Side-chain changes in a nanobody against Methanolobus peptidyl-tRNA hydrolase

The target was peptidyl-tRNA hydrolase from Methanolobus, an enzyme that frees tRNA from attached peptides.

Target sequence: MKDMWEYKQVIVIPEDVEMSPGKLGVQVAHASITPILKNLNRFDEIKEWFDDGKQQKKVVLKIKNRSKLLNFRDKATDEGYICEVIRDAGRTEVEPGTITALGFFPMKSEDIDKLTKKLSLFS

Starting nanobody (VHH): QVQLVESGGGLVQAGGSLRLSCAASGSTFSKHSSGWYRQAPGKQRELVAAISRGGNINYADSVKGRFTLSRDNAKNTVYLQMNSLKPEDTAVYYCNVGSSPGYWGQGTQVTVSS

Computed backbone of the complex, before any changes:
Amino acid sequence: MKDMWEYKQVIVIPEDVEMSPGKLGVQVAHASITPILKNLNRFDEIKEWFDDGKQQKKVVLKIKNRSKLLNFRDKATDEGYICEVIRDAGRTEVEPGTITALGFFPMKSEDIDKLTKKLSLFS
Amino acid sequence: QVQLVESGGGLVQAGGSLRLSCAASGSTFSKHSSGWYRQAPGKQRELVAAISRGGNINYADSVKGRFTLSRDNAKNTVYLQMNSLKPEDTAVYYCNVGSSPGYWGQGTQVTVSS
């Protein structure tokens, strides 16, 4: 049974970018930390997700392609959600500047579920 | 319910100054994290300046030394003093307060001409 009030962080991955497991792990890590570091003034919200035995719950979802990911980012921004698009540095597998992930600032599950309910888990 | 009203935007020449204001109803800024974000055409929304509940102020690197955030608790208002404006500062500026997603103002346009 999910705790609707539990804080979680949602990360969205476009399926049209092929990444090895290692590269995907790194991009998810970028998507997790970047919204945090850009919003450190919100440390009370970060603590609800992170501190005092909290689990830093993360959920990785998928979206068909990078175009739909950017449209989703625009929708999220218009609705007041804080999120960051991650672009790869282009060291090995993908061209520099390739969009690889969208990371949301952590928040109550109830609030992020309203936005993300139609997206599927990344398998 | 919290409503936020931004004001103070407009057209200014490079090197000029503007002061943005955000007045809140229904809640106080001193009890919440609050600040200013901006969004230029074709770009994602970014934090400009924010103040934590404890009063710590954070600025984006691109505005440090030029912009000053302040809060007047008696007027339930936050201000963004923007000096030495550059064309790159052109954007819609949004006030935000509360826990994510929080409350947002309607936005105020800032246009800096060269």
């Amino acid at each position: 049974m999910k705790d609707m009030w539990e804080y979680k962080q949602v990360i969205v991955i476009p399926e049209d970018v092929e990444m090895s497991p290692g590269k995907l792990g790194v991009q998810v890590a970028h998507a997790s930390i970047t919204p945090i570091l850009k919003n450190l003034n919100r440390f009370d919200e970060i603590k609800e997700w992170f501190d005092d035995g909290k689990q830093q719950k993360k959920v990785v979802l998928k979206i068909k392609n990078r175009s739909k990911l950017l449209n989703f980012r625009d929708k999220a921004t218009d609705e007041g959600y804080i999120c960051e698009v991650i672009r790869d540095a282009g060291r090995t597998e993908v061209e520099p500047g390739t969009i690889t992930a969208l990371g949301f600032f952590p928040m109550k599950s109830e609030d992020i579920d309203k936005l993300t309910k139609k997206l599927s888990l990344f398998s | 319910q919290v409503q936020l009203v931004e004001s103070g935007g407009g057209l200014v020449q490079a090197g000029g100054s503007l002061r943005l204001s955000c007045a809140a109803s229904g809640s106080t800024f001193s009890k919440h994290s609050s600040g200013w974000y901006r969004q230029a055409p074709g770009k994602q929304r970014e934090l400009v300046a924010a103040i934590s509940r404890g009063g710590n102020i954070n600025y984006a690197d691109s505005v440090k030394g030029r912009f000053t955030l302040s809060r007047d608790n008696a007027k339930n208002t936050v201000y963004l003093q923007m000096n030495s404006l550059k064309p790159e500062d052109t954007a819609v500026y949004y006030c935000n307060v509360g826990s994510s997603p929080g409350y947002w103002g309607q936005g105020t346009q800032v246009t800096v001409s060269s």

The site combined target loops carrying Asn39 to Arg42, Gly80 to Ile82, Phe105 and Met107 with the helical residues Asp44, Glu45, Thr77 and Asp111 and a short strand around Val85. The nanobody met it with all three CDR loops and part of its framework. Numbering runs sequentially along each chain, without an antibody scheme.

All structures and binding outcomes here were computer predictions, not measurements. Each variant was made from, and compared with, the best design so far, called the working design.

The predicted outcome of N96Q and S100I, both in CDR3, was better engagement of the target. Gln96 kept the hydrogen bond that Asn96 had made to target Arg42. Ser100 had hydrogen bonded to target Arg42 and Glu45, whereas Ile100 kept only the backbone bond to Glu45 and packed against Arg42, Ile82 and Met107. Covering this largely nonpolar patch may have outweighed the lost bonds. Elsewhere, binder Pro101 gained contact with target Gly80, and binder Ser33 lost its bond to target Asn41. Both changes entered the working design.

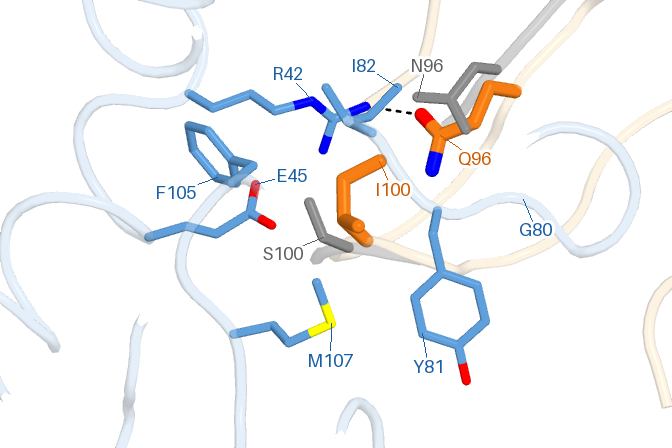
S100I and N96Q near target Arg42, Glu45, Ile82 and Met107, with old side chains gray, new ones orange and target residues blue. Only one of the repeated predictions is pictured each time, with dashes for its possible hydrogen bonds; only those that persist from model to model count as bonds in the text.

Introduced together, R53K in CDR2 and I100V in CDR3 improved the predicted affinity. The smaller Val100 kept the contacts of isoleucine and added target Phe105, suggesting a better fit to the patch. Lys53 only grazed target Asp44, where arginine had formed a salt bridge, and binder Arg45 lost a hydrogen bond to the backbone of target Thr77. Valine seemed the likelier source of the gain, though neither change was tested alone. Both were carried forward.

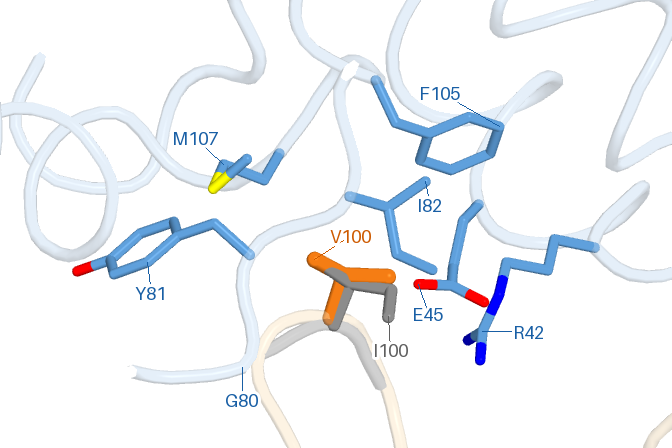
I100V among target Arg42, Ile82, Phe105 and Met107.

Put simply, S33G in CDR1 with P101S in CDR3 was predicted to make the binder stick far less tightly. Ser33 had made little contact, but Pro101 had rested against target Gly80, Tyr81 and Asp111. The variant could not be placed reliably, so its new contacts were unknown. Both changes allow more backbone motion, which may have loosened the loops. The working design stayed as it was.

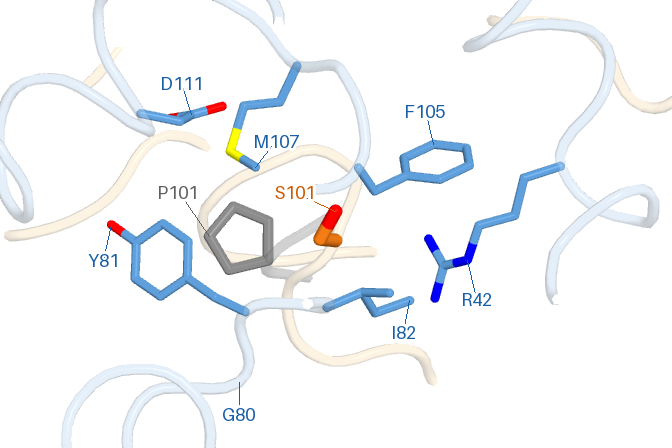
P101S beside target Gly80, Tyr81 and Asp111.

For Q96Y with V100W, the computed outcome was a large loss of engagement, with no dependable pose. Gln96 had hydrogen bonded to target Arg42, and Val100 had sat in the nonpolar patch beside it. Two aromatic rings probably needed more room than these positions offered. Neither change was kept.

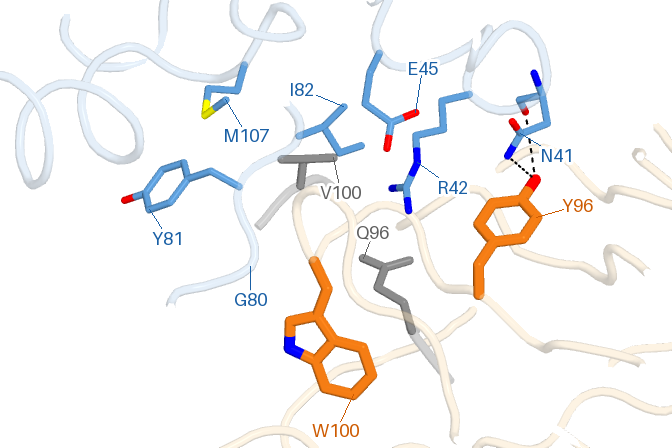
V100W and Q96Y near target Arg42, Glu45, Ile82 and Met107.

Introducing S52Y in CDR2 and G98Q in CDR3 severely compromised the predicted affinity. Ser52 had only brushed target Asn41, while Gly98 had bonded to target Arg42 through its backbone. A side chain at 98 could have hindered that close approach, or tyrosine could have crowded Asn41, but the pose was too uncertain to tell. The pair was dropped.

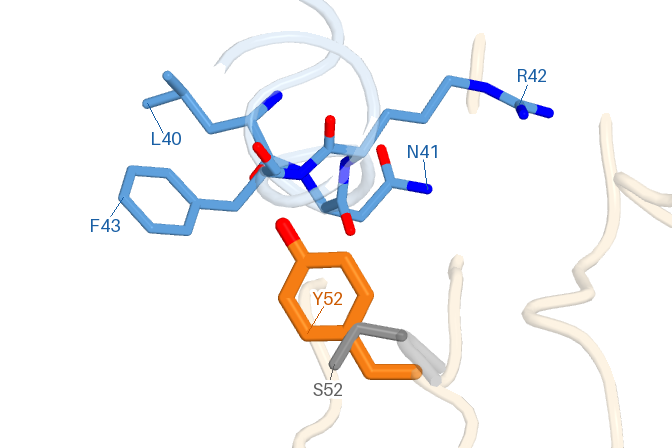
S52Y near target Asn41 and Arg42, laid onto the earlier design's pose.

With G98D and P101A, the binder was expected to hold the target much less tightly, and no convincing complex emerged. Aspartate might in principle have paired with target Arg42, but it displaced the flexible glycine whose backbone already bound that residue. Alanine lacked the proline ring that had met target Tyr81. Both were set aside.

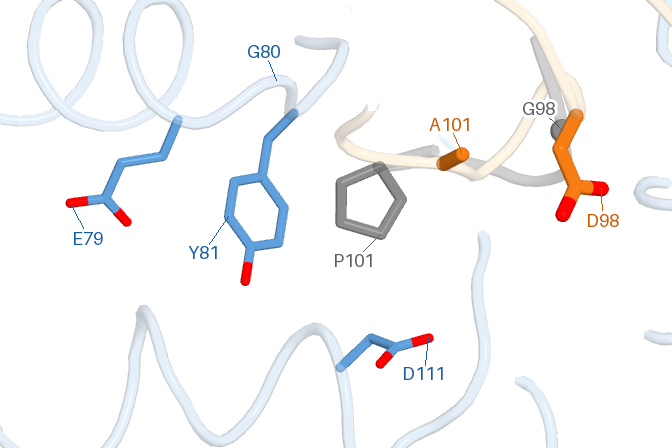
P101A and G98D with target Glu79, Gly80, Tyr81 and Asp111, laid onto the earlier design's pose.

The outcome of A50E in CDR2 with P101T was a steep fall in predicted engagement, leaving the binding mode unresolved. Ala50 had packed against target Asn41, where a longer, charged glutamate may have been hard to bury. Threonine gave up the backbone restraint of Pro101. The working design was unchanged.

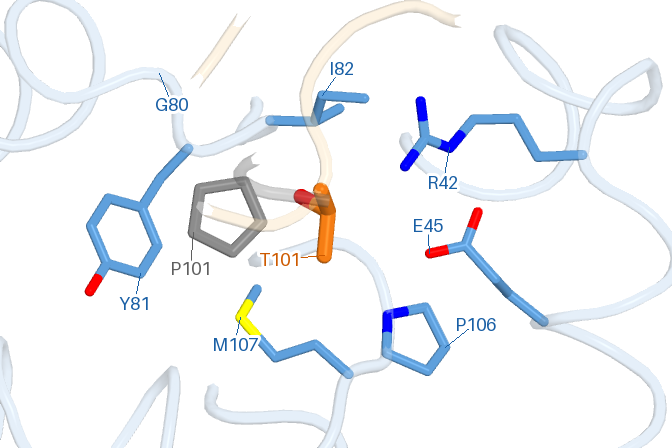
P101T near target Gly80, Tyr81 and Ile82.

In combination, V100I and P101L gave a much poorer modelled affinity and no trustworthy pose. Isoleucine at 100 had already been accommodated in an earlier working design, so suspicion fell on Leu101. Nonpolar character alone apparently could not replace the compact proline against target Gly80 and Tyr81. Neither was retained.

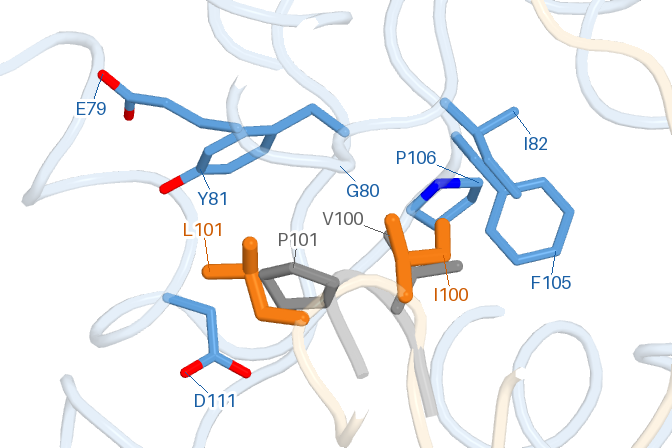
V100I and P101L near target Tyr81, Ile82 and Phe105.

S52L with V100S was predicted to loosen the binder's grip greatly, and the variant found no clear placement. Serine removed the nonpolar surface that Val100 had offered target Ile82, Phe105 and Met107. However, the starting design had docked with Ser100, so the bulk of Leu52 near target Asn41 probably contributed. The variant was discarded.

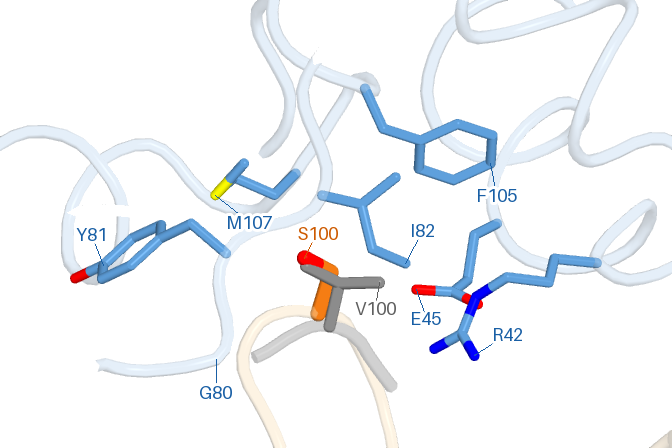
V100S facing target Ile82, Phe105 and Met107.

The computed result of S33R and G98H was a large drop in engagement, without a credible pose. Both positions had held small residues close to target Arg42. Arg33 would have brought a like charge toward it, and His98 a ring where only backbone had been needed. Neither went forward.

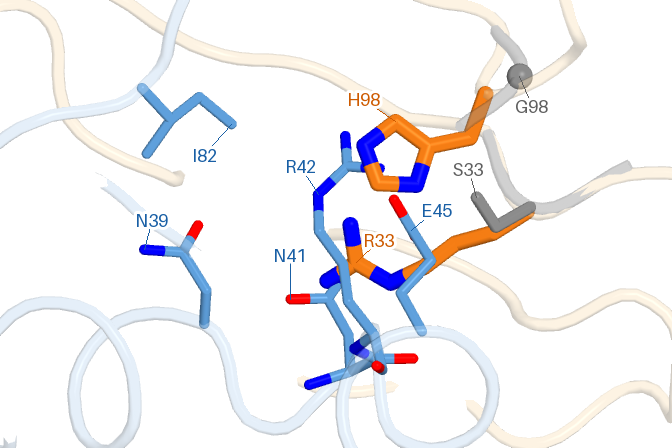
S33R and G98H around target Asn41, Arg42 and Glu45, laid onto the earlier design's pose.

Placed in CDR3, Q96T and S99V left the predicted affinity badly weakened and the pose uncertain. Threonine may have been too short to take over the bond from Gln96 to target Arg42. Ser99 had lain against target Glu45, a charged neighbor that a branched, nonpolar valine might suit less well. Both were dropped.

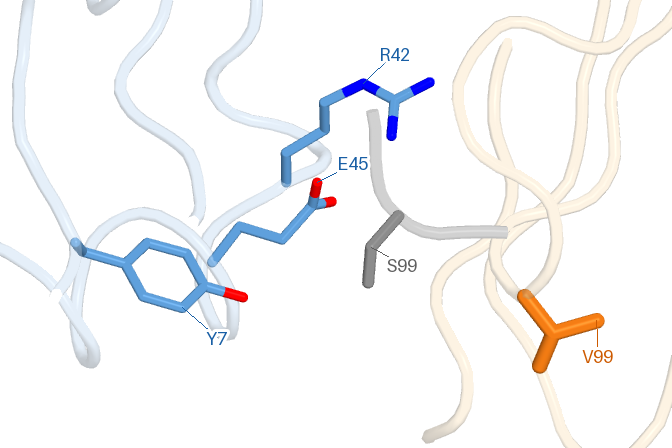
S99V near target Tyr7, Arg42 and Glu45, laid onto the earlier design's pose.

G98M and P101H made the binder stick far less tightly in the prediction, with no reliable contacts to inspect. The glycine at target Arg42 and the proline at target Tyr81 both gave way to larger residues, plausibly reshaping the loop that presented Val100. The working design stood.

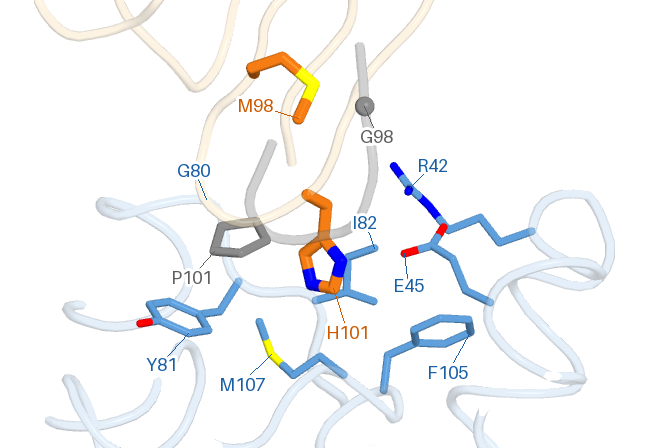
P101H and G98M near target Arg42, Gly80 and Tyr81.

The predicted outcome of Q96N and V100S, which restored the starting CDR3, was a plain loss of engagement. Asn96 still bonded to target Arg42, and Ser100 regained its side-chain bonds to Arg42 and Glu45, but the packing on Ile82, Phe105 and Met107 disappeared. Binder Asn58 also lost its packing on target Asn41. Extra hydrogen bonds at an exposed, water-accessible surface may repay less than nonpolar burial does. Gln96 and Val100 were retained.

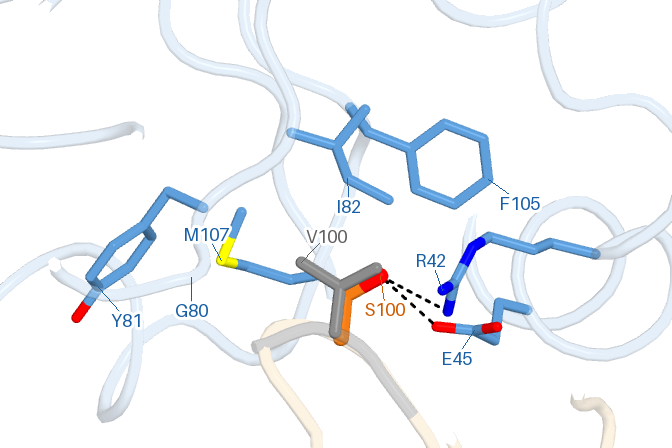
V100S with target Arg42, Glu45, Ile82 and Met107.

Introduced as a pair, K53W and V100A sharply reduced the expected affinity and gave no settled pose. Alanine was probably too small to cover the patch that Val100 had occupied, while tryptophan removed a positive charge near target Asp44. The pair was not adopted.

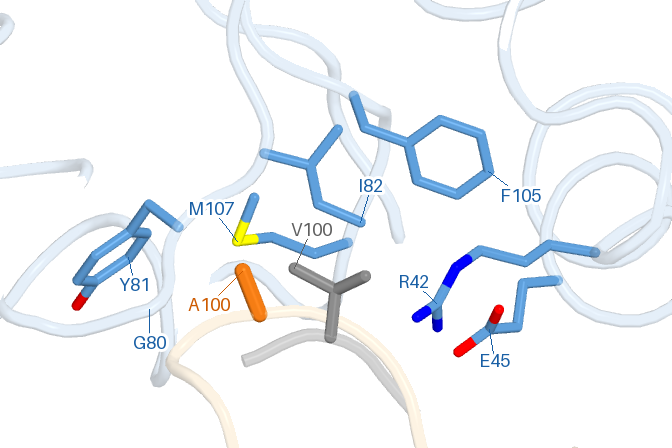
V100A opposite target Ile82, Phe105 and Met107.

Q96E with V100K was predicted to make the binder hold on far more weakly, and its placement was doubtful. Glutamate could in principle have paired with target Arg42, as Gln96 had by hydrogen bond. Lysine, however, brought a positive charge to a nonpolar patch bordered by that same arginine, a likely penalty. Neither change was kept.

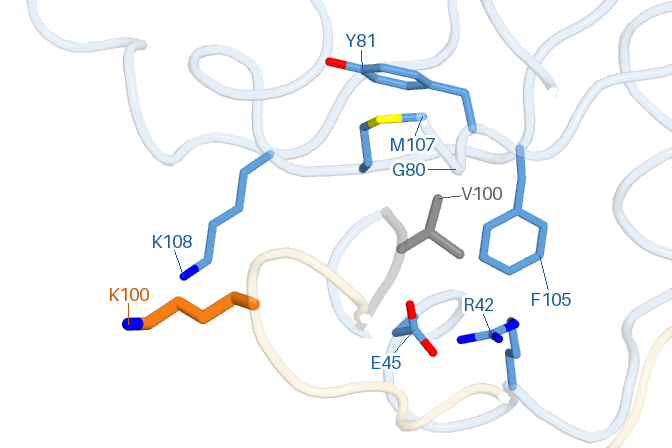
V100K near target Arg42, Phe105, Met107 and Lys108, laid onto the earlier design's pose.

For S33A in CDR1 and A50G in CDR2, the computed outcome was improved engagement. Ala33 packed on target Arg42, which serine had scarcely reached, while Gly50 gave up most of alanine's contact with target Asn41. Asn41 instead gained hydrogen bonds to the backbone of binder Ser34 and, through its own backbone, to binder Asn58. Binder Gln44 gained a bond to target Glu84 and lost its packing on Val85. The smaller side chains may have let Asn41 settle in more closely. Both changes joined the working design.

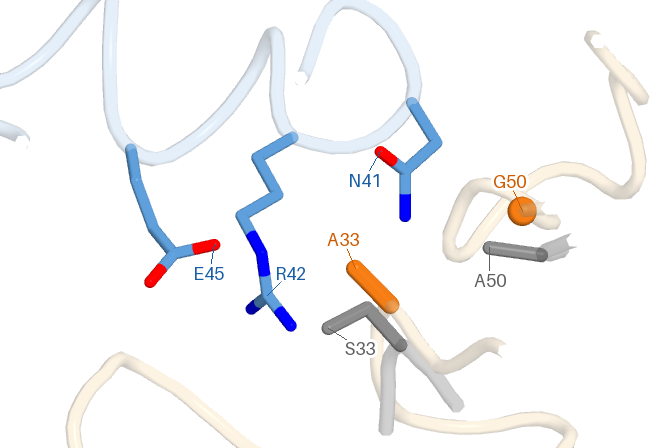
S33A and A50G beside target Asn41, Arg42 and Glu45.

Introducing N58Y in CDR2 and S99R in CDR3 gave a greatly diminished predicted affinity, with no dependable pose. Tyrosine removed the amide with which Asn58 had bound the backbone of target Asn41. Arg99 might have complemented target Glu45, but it was much larger than serine and also lay near target Arg42. Both were rejected.

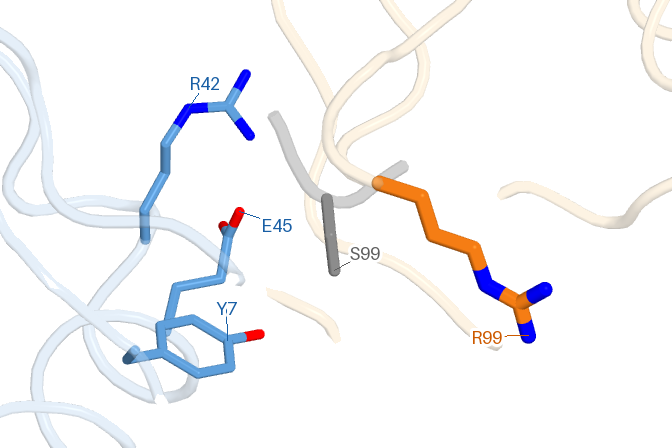
S99R near target Tyr7, Arg42 and Glu45, laid onto the earlier design's pose.

With S34Q in CDR1 and P101Y, the binder was expected to stick much less tightly, and no pose was convincing. Ser34 had bound target Asn41 through its backbone, so a longer side chain had no obvious benefit. Tyrosine may have been too bulky for the proline's place against target Gly80, Tyr81 and Asp111. The working design was kept.

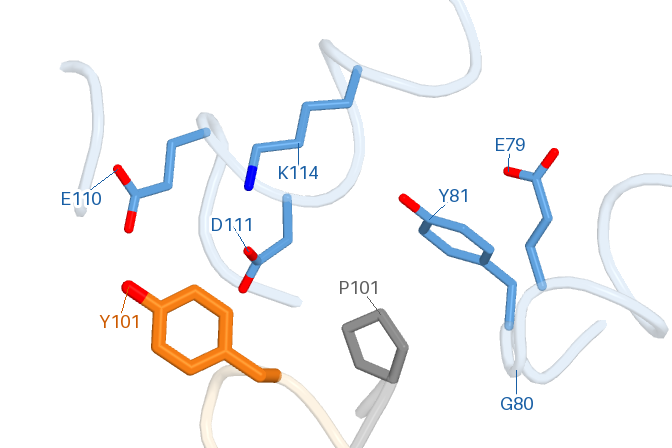
P101Y near target Gly80, Tyr81 and Asp111, laid onto the earlier design's pose.

The outcome of A33D with P101T was a large loss of predicted engagement and an unresolved pose. Aspartate replaced the methyl group that had packed on target Arg42 with a charge that might have been repelled by nearby target Glu45. Threonine again removed the proline that had lain against target Tyr81. Neither was carried forward.

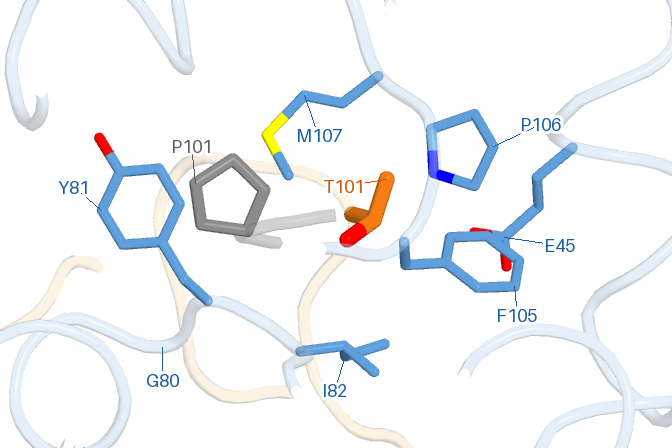
P101T near target Gly80, Tyr81, Ile82 and Phe105.

The best design overall carried S33A, A50G, R53K, N96Q and S100V. It was predicted to bind far better than the start, with a confidently modelled interface in which binder Lys53 now formed a salt bridge with target Asp44.

Final sequence: QVQLVESGGGLVQAGGSLRLSCAASGSTFSKHASGWYRQAPGKQRELVAGISKGGNINYADSVKGRFTLSRDNAKNTVYLQMNSLKPEDTAVYYCQVGSVPGYWGQGTQVTVSS

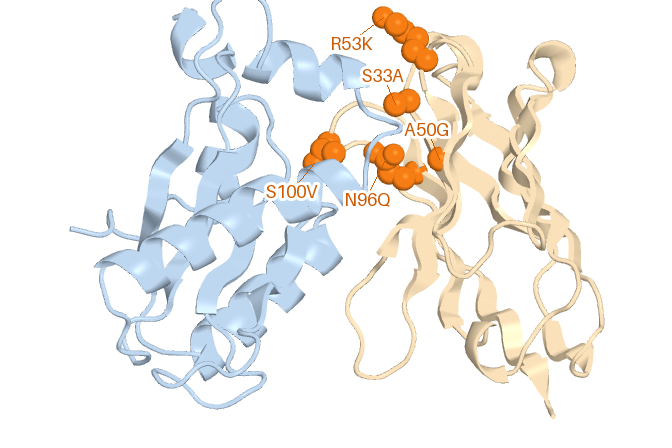
The whole final complex, with the target pale blue, the binder pale orange and side chains that differ from the start as orange spheres.

The predictions favored a binder that closely surrounded target Arg42, with hydrogen bonds from Gln96, Tyr37 and the Gly98 backbone, and packing from Ala33 and Val100. Position 100 did best with a medium, branched, nonpolar side chain against target Ile82, Phe105 and Met107. It was flanked by the small Ser99 at target Glu45 and by Pro101 at target Gly80, Tyr81 and Asp111. Target Asn41 appeared to want room at binder position 50 and hydrogen bonds from Asn58 and the Ser34 backbone, and target Asp44 suited a positive residue at 53. Framework Gln44, Arg45 and Trp104 completed the interface, although they, like Tyr37, were never varied.

The predictions disfavored replacing the binder's Gly98 or Pro101, adding bulk at 52 or 99, putting a charge at 33 or 50, and making 100 tiny, polar, charged or aromatic. Because changes always came in pairs, these cautions were inferences, best supported at 98, 100 and 101, where several different replacements accompanied a predicted loss.